Swapping antibody residues against a bacterial thiazole biosynthesis protein

The target is a bacterial thiazole biosynthesis protein, with this sequence: MILILNGQPCDTAAGTVAQLLDEKGIDADGTAVAVSEQVVPRSQWESTPLTEGVAVEILTAVQGG

The starting antibody Fv, with each chain numbered sequentially: VH: EVQLQQSGGELAKPGASVKMSCKSSGYTFTKADMHWAKQAAGAGLEWIGYIIPGTGGTAYNAAFKGKATLAADKSSSTAYMAAAALTSEDSAVYYCAREDNDYIDYWGQGTTLTVSS VL: DVLMTQAPLTLPVSLGDQASISCRSSQAFPAFDSTNYVEWYLQKPGQSPALLIYKASNRFSGVPDRFSGSGSGTDFTLKISRVEAEDLGVYYCFQRLFVPFTFGGGTKLEIK

Nothing here was measured in a lab, so every structure and every outcome is a computer prediction.

The first design swapped heavy Asn101 to Gln and light Phe98 to Trp, and it was predicted to bind more weakly than the start. Heavy 101 only grazed target Gln44 either way. Light Phe98, in CDR-L3, had lain against target Gly30, Thr31, Ala32, Leu59 and Ala61, and Trp kept all of these except Leu59. The larger ring may have fitted this mostly nonpolar patch less well. The start remained the current lead.

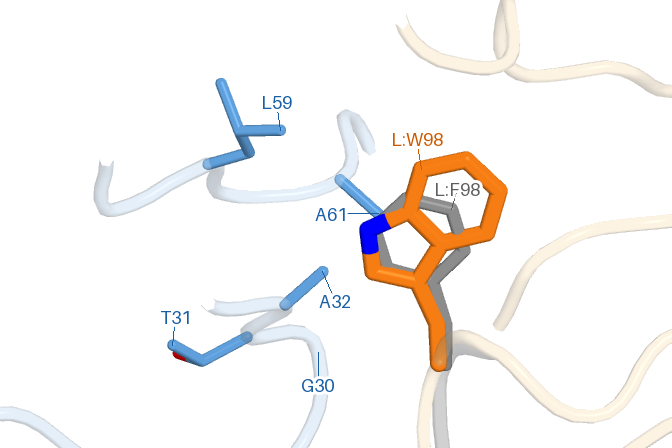
Light Phe98 to Trp beside target Gly30, Thr31, Ala32, Leu59 and Ala61, with the old side chain gray, the new one orange and the target blue. Here and below, any dashes link polar atoms that lie close in one sampled model; the text goes by what most predictions agree on, which may be fewer bonds.

Light Phe98 to Tyr with light Val99 to Asn was predicted to destabilize the complex greatly. Val99 had rested against target Arg42 and made a backbone-to-backbone hydrogen bond with target Gly30. The variant could not be placed with confidence, so its contacts are unknown. Both swaps added polar groups, which are costly to bury without hydrogen-bond partners.

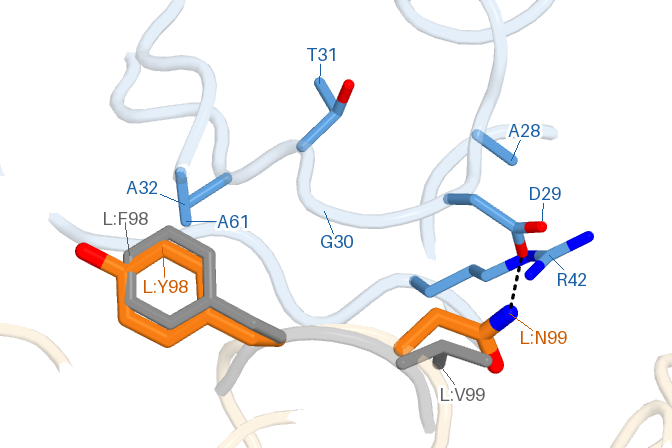
Light Phe98 to Tyr and Val99 to Asn near target Gly30, Ala32, Arg42 and Ala61.

Next came heavy Ile52 to Thr, light Asp33 to Phe and light Val99 to Tyr, with much weaker predicted binding. Ile52 had leaned on target Ser43, while Asp33 had only brushed target Glu37 and Gln38. No reliable pose emerged. Tyr might have crowded the spot where the light backbone met target Gly30, but the three swaps could not be separated.

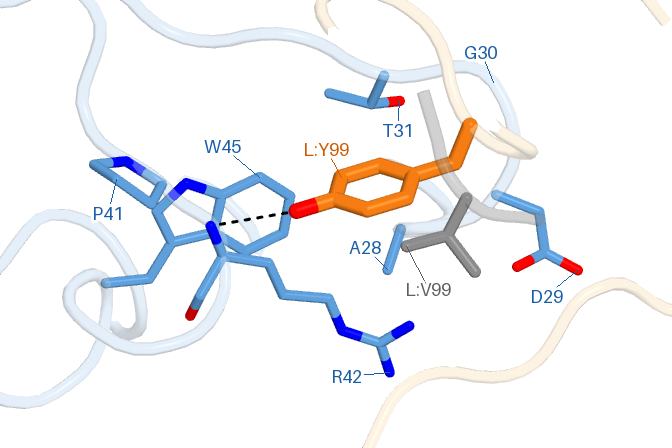
Light Val99 to Tyr near target Asp29, Gly30 and Arg42.

Swapping light Tyr37 to Val and light Phe98 to Leu gave a design predicted to bind far more weakly. Val barely reached target Val39, which Tyr had packed against, and Leu held only target Thr31 and Ala32. Light Val99 also lost target Arg42. A new salt bridge from heavy Lys65 to target Asp29 apparently could not make up for the thinner packing.

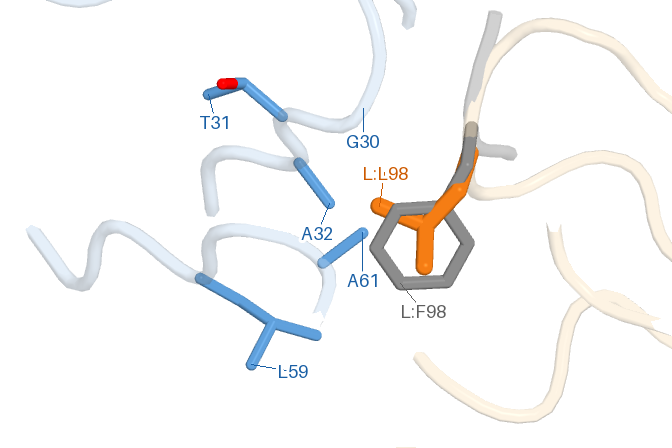
Light Phe98 to Leu beside target Gly30, Thr31, Ala32, Leu59 and Ala61.

Light Ala28 to Ile, Tyr37 to Asn and Phe98 to Val together were predicted to destabilize the complex severely. Ala28 had hardly touched target Leu59, and the new arrangement was too uncertain to read. Shrinking both aromatic residues plausibly left target Val39 and the patch around target Ala32 poorly covered.

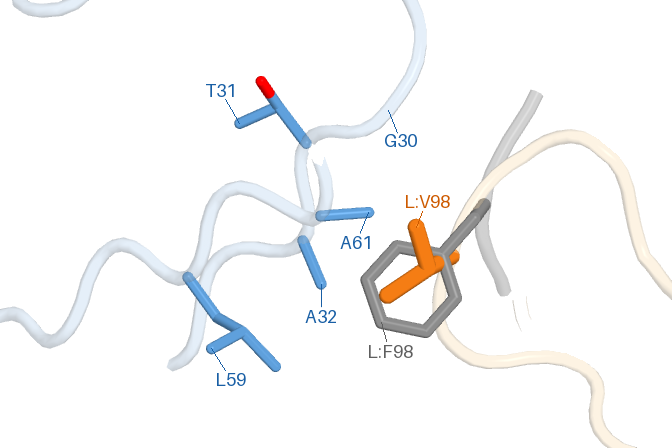
Light Phe98 to Val near target Gly30, Thr31, Ala32, Leu59 and Ala61.

With light Pro30 to Trp and light Arg96 to Asn, the antibody was predicted to bind more tightly. Pro30, in CDR-L1, had touched only target Leu59. Trp spread across target Ala32, Val33, Ala34, Val39, Glu57 and Leu59, and light Ser34 gained a hydrogen bond to the backbone of target Glu37. A broad ring suits a strand surface where small alanines leave room between larger side chains. Light 96 made no lasting contact before or after, so Trp was the likelier cause, though it was not tested alone. This became the current lead.

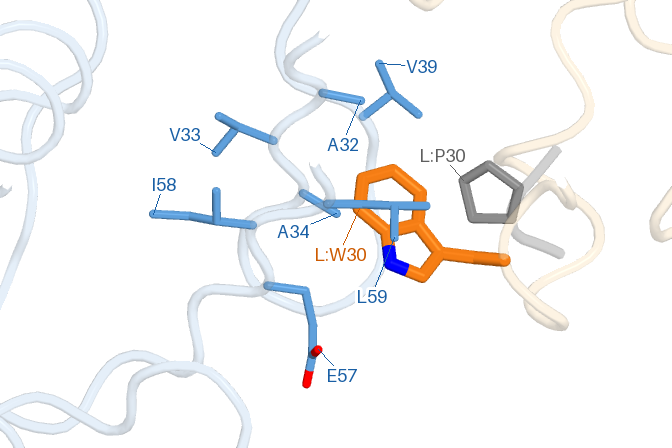
Light Pro30 to Trp against target Ala32, Val33, Ala34, Val39, Glu57 and Leu59.

On that background, light Phe32 to Trp, Ser34 to Thr and Leu97 to Val were predicted to weaken binding greatly. In the current lead, Phe32 lay on target Glu37 and Glu57, Ser34 bonded to the Glu37 backbone, and Leu97 covered target Ala32 and Val39. The variant had no dependable pose. Another Trp might have crowded light Trp30, or the shorter Val might have left a gap.

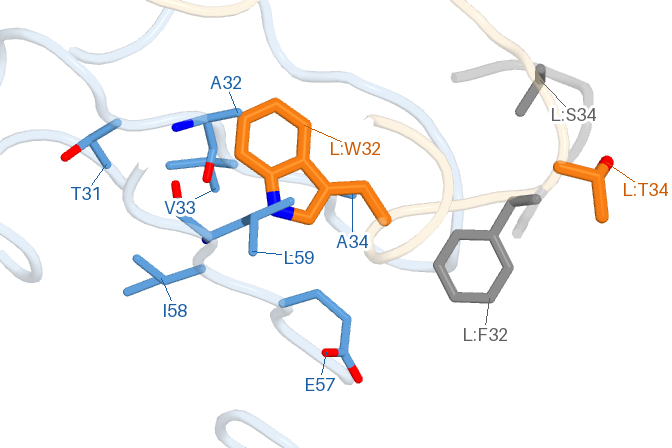
Light Phe32 to Trp and Ser34 to Thr, laid onto the earlier design's pose, near target Ala34, Glu57 and Leu59.

A design carrying light Trp30 to Leu and light Val99 to Tyr was also predicted to bind much more weakly. Its position on the target was unresolved. Leu could hardly cover the stretch that Trp had, from target Val39 to Leu59, but Tyr99 had already appeared in another badly weakened design, so either swap could have been responsible.

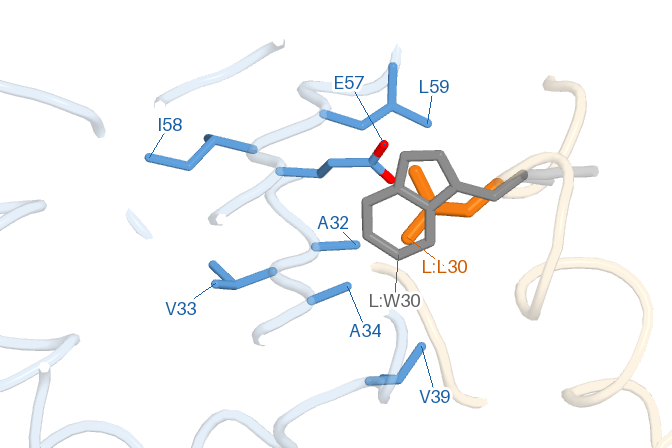
Light Trp30 to Leu near target Ala32, Ala34, Val39, Glu57 and Leu59.

Heavy Asp102 to Asn, light Gln27 to Ile and light Tyr37 to Leu were predicted to stabilize the complex. Asn, in CDR-H3, settled against target Pro41, which Asp had only grazed, perhaps because a neutral amide is easier to bury. Ile kept the contact with target Ala61 while giving up Gln's hydrogen bond to the target Val62 backbone. Leu still reached target Val39, so a ring seemed unnecessary there. Elsewhere, light Trp30 picked up target Ile58, light Ser34 bonded to target Gln38, and light Asp1 lost a backbone hydrogen bond to target Gln63. All three swaps went into the current lead.

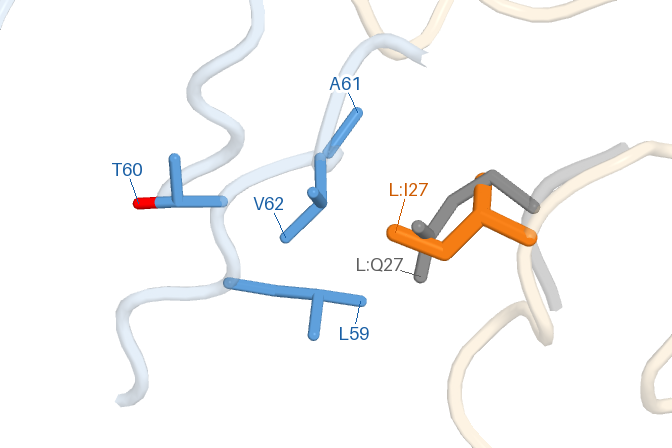
Light Gln27 to Ile beside target Leu59, Thr60, Ala61 and Val62.

Heavy Lys31 to Asn, Ile52 to Ser and Gly54 to Glu left predicted binding essentially unchanged. Heavy 31 and 54 had no persistent contact with the target in either form. Ser barely touched target Ser43, where Ile had packed, and heavy Asn102 slipped off target Pro41. Those contacts seemed dispensable in this combination. The swaps were not kept.

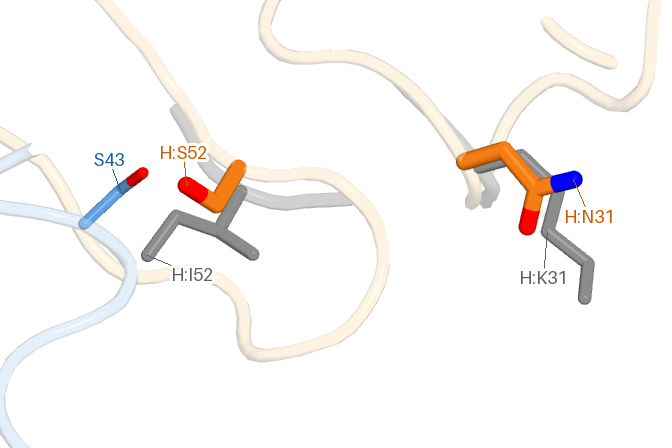
Heavy Ile52 to Ser and Lys31 to Asn, shown with target Ser43.

The combination of heavy Tyr103 to Val, light Phe32 to Leu and light Ser34 to Gly was predicted to bind more tightly. Locally it gave up contacts: Leu kept target Glu37 but not Glu57, and Gly lost the hydrogen bonds to target Glu37 and Gln38, only skimming Val39. Heavy 103 stayed clear of the target. However, heavy Asn102 now packed on target Val39 and hydrogen-bonded to its backbone, while light Trp30 traded target Ile58 for renewed contact with Val39. The smaller side chains may have let both chains close around that valine. This design became the current lead.

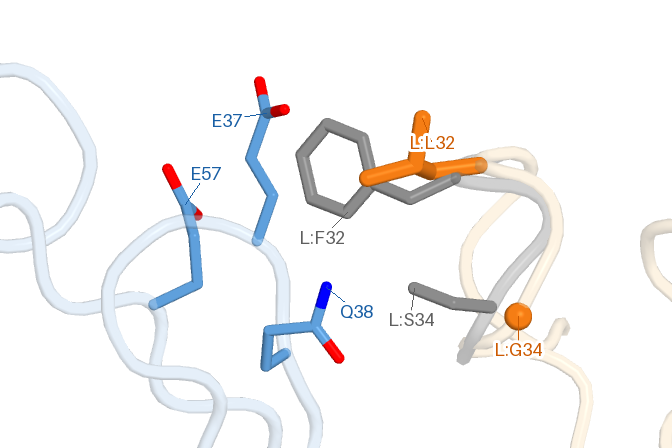
Light Phe32 to Leu and Ser34 to Gly beside target Glu37, Gln38 and Glu57.

Heavy Asn102 to Tyr, light Thr35 to Arg and light Phe98 to Leu were predicted to destabilize the complex heavily. Tyr kept target Pro41 but lost both the packing and the hydrogen bond at Val39. Leu98 fell short of target Leu59 and Ala61, and light Leu32 and Leu37 came away from target Glu37 and Val39, respectively. Arg kept Thr's contact with Val39, packed on Glu37, bonded to its backbone and formed a salt bridge with target Glu57. Again, a new charge pair did not appear to offset lost packing.

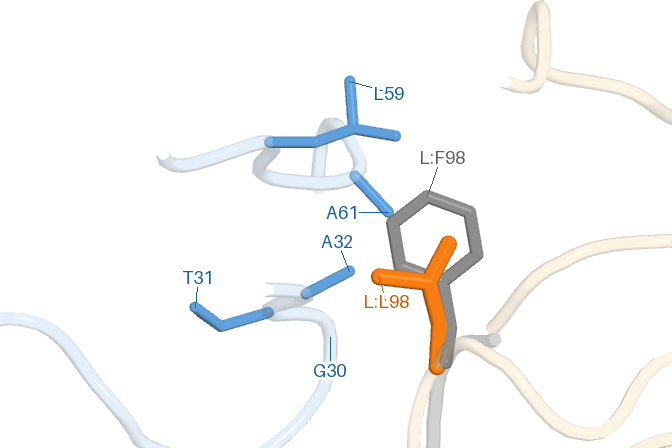
Light Phe98 to Leu near target Gly30, Thr31, Ala32, Leu59 and Ala61.

Much weaker binding was predicted for light Leu32 to Tyr with light Val99 to Leu. Tyr still lay on target Glu37, and Leu preserved Val's contacts with target Gly30 and Arg42. Heavy Asn102 stopped packing on target Val39, while light Asp1 gained a backbone hydrogen bond to target Gly65. These modest shifts did not explain so large a drop.

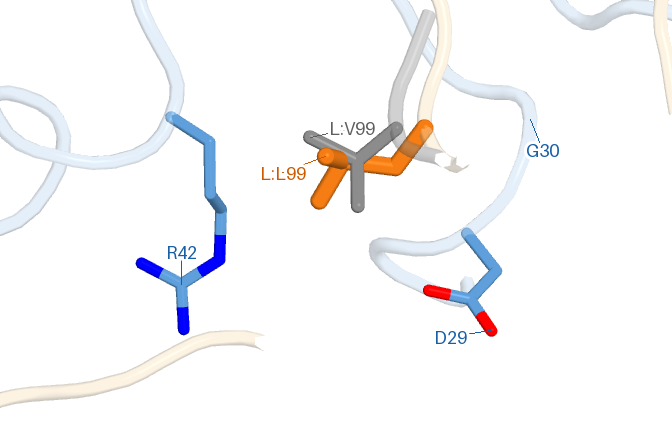
Light Val99 to Leu beside target Asp29, Gly30 and Arg42.

Heavy Tyr50 to Met, heavy Ile52 to Pro and light Phe98 to Tyr made a design predicted to bind far more weakly. Tyr50 had packed on target Ser43 and hydrogen-bonded to its backbone, a bond Met's side chain could not reproduce. Pro could also have distorted CDR-H2, and Tyr98 brought a hydroxyl to a largely nonpolar patch. Without a trustworthy pose, these remained guesses.

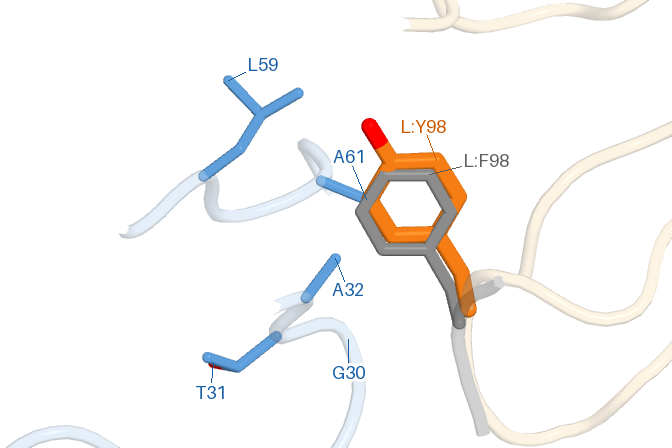
Light Phe98 to Tyr near target Gly30, Thr31, Ala32, Leu59 and Ala61.

Light Ile27 to Leu, Leu97 to Ile and Phe98 to Tyr were predicted to destabilize the complex markedly. The first two only changed the branching of side chains that had touched target Ala61 and target Ala32 and Val39, respectively. Like the earlier designs with Tyr98, this one found no convincing placement, which cast suspicion on the hydroxyl without isolating it.

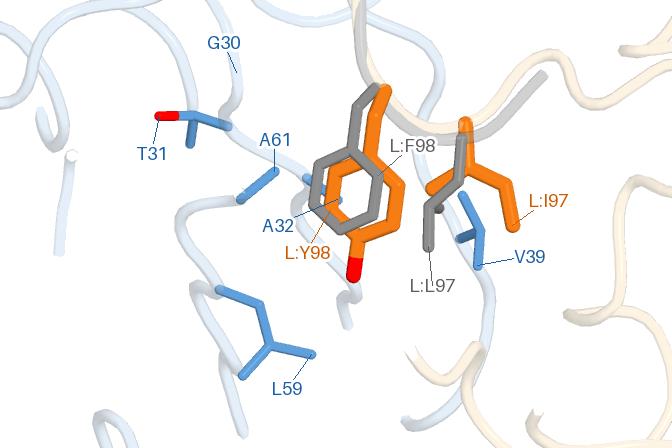
Light Phe98 to Tyr and Leu97 to Ile near target Ala32, Val39, Leu59 and Ala61.

For light Ala28 to Phe with light Phe98 to Ile, the prediction was weaker binding. Despite its size, Phe28 only brushed target Leu59, as Ala had. Ile98 kept target Gly30, Ala32 and Ala61 but lost Thr31 and Leu59, suggesting that hydrophobicity alone could not replace the shape of the phenyl ring.

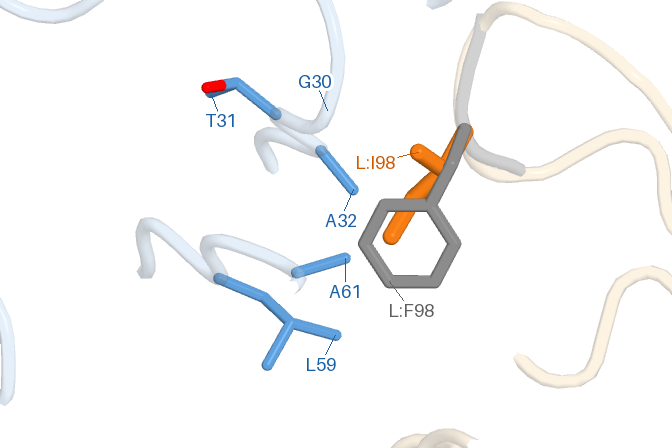
Light Phe98 to Ile beside target Gly30, Thr31, Ala32, Leu59 and Ala61.

Heavy Ile52 to Tyr, light Thr35 to Ile and light Leu97 to Lys were predicted to weaken binding drastically. The original residues had touched target Ser43, Val39, and Ala32 with Val39, respectively, and the variant's pose was indeterminate. Putting Lys's charge against alanine and valine was a plausible cost, though the added bulk elsewhere could also have mattered.

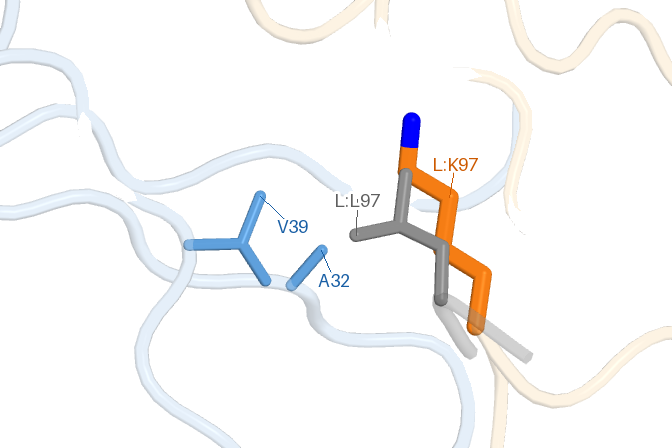
Light Leu97 to Lys near target Ala32 and Val39.

Swapping light Leu37 to His and light Val99 to Phe was predicted to destabilize the complex greatly. His still touched target Val39, and Phe retained the contacts with target Gly30 and Arg42. The losses lay nearby: heavy Asn102 gave up its packing and hydrogen bond at target Val39, and light Phe98 left target Gly30. The new rings may have displaced their neighbors, so the current lead stayed.

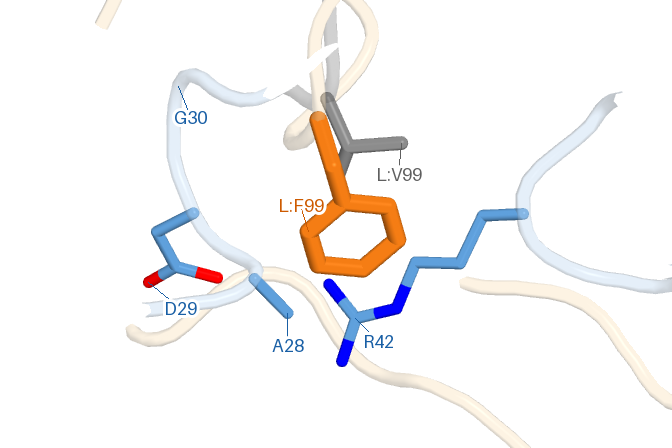
Light Val99 to Phe beside target Asp29, Gly30 and Arg42.

The best design overall carried heavy Asp102 to Asn and Tyr103 to Val, plus light Gln27 to Ile, Pro30 to Trp, Phe32 to Leu, Ser34 to Gly, Tyr37 to Leu and Arg96 to Asn. It was predicted to bind far more tightly than the start, with a confidently modelled interface.

Its sequence: VH: EVQLQQSGGELAKPGASVKMSCKSSGYTFTKADMHWAKQAAGAGLEWIGYIIPGTGGTAYNAAFKGKATLAADKSSSTAYMAAAALTSEDSAVYYCAREDNNVIDYWGQGTTLTVSS VL: DVLMTQAPLTLPVSLGDQASISCRSSIAFWALDGTNLVEWYLQKPGQSPALLIYKASNRFSGVPDRFSGSGSGTDFTLKISRVEAEDLGVYYCFQNLFVPFTFGGGTKLEIK

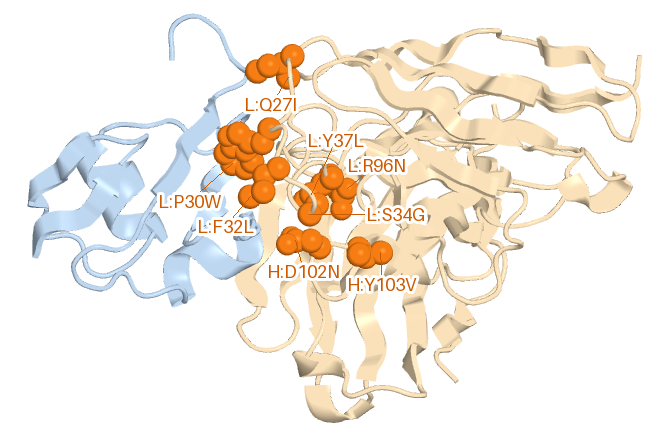
The whole final complex, with the target pale blue, the antibody pale orange and the side chains that differ from the start as orange spheres.

For this target, the predictions favored broad nonpolar coverage of the strand surface around Ala32, Ala34 and Leu59. That meant Trp at light 30, Leu at light 97 and Phe at light 98, with Ile at light 27 against target Ala61. They also favored surrounding target Val39 with Thr at light 35, Leu at light 37 and a neutral Asn at heavy 102 that could bond to its backbone, with the smaller Leu and Gly at light 32 and 34. Val at light 99 held target Gly30 and Arg42. Heavy Asp33 and Tyr50 supplied hydrogen bonds to target Ser43, while heavy 52 tolerated Ser in one combination.

The main thing to avoid was replacing light Phe98, Val99 or Leu97, since every design that did so was predicted to bind more weakly. The predictions also discouraged going back to a large ring at light 32, or giving up packing in exchange for a salt bridge. Because the swaps always came in groups, these preferences were inferred from recurring patterns and contacts, and none was established for a single residue alone.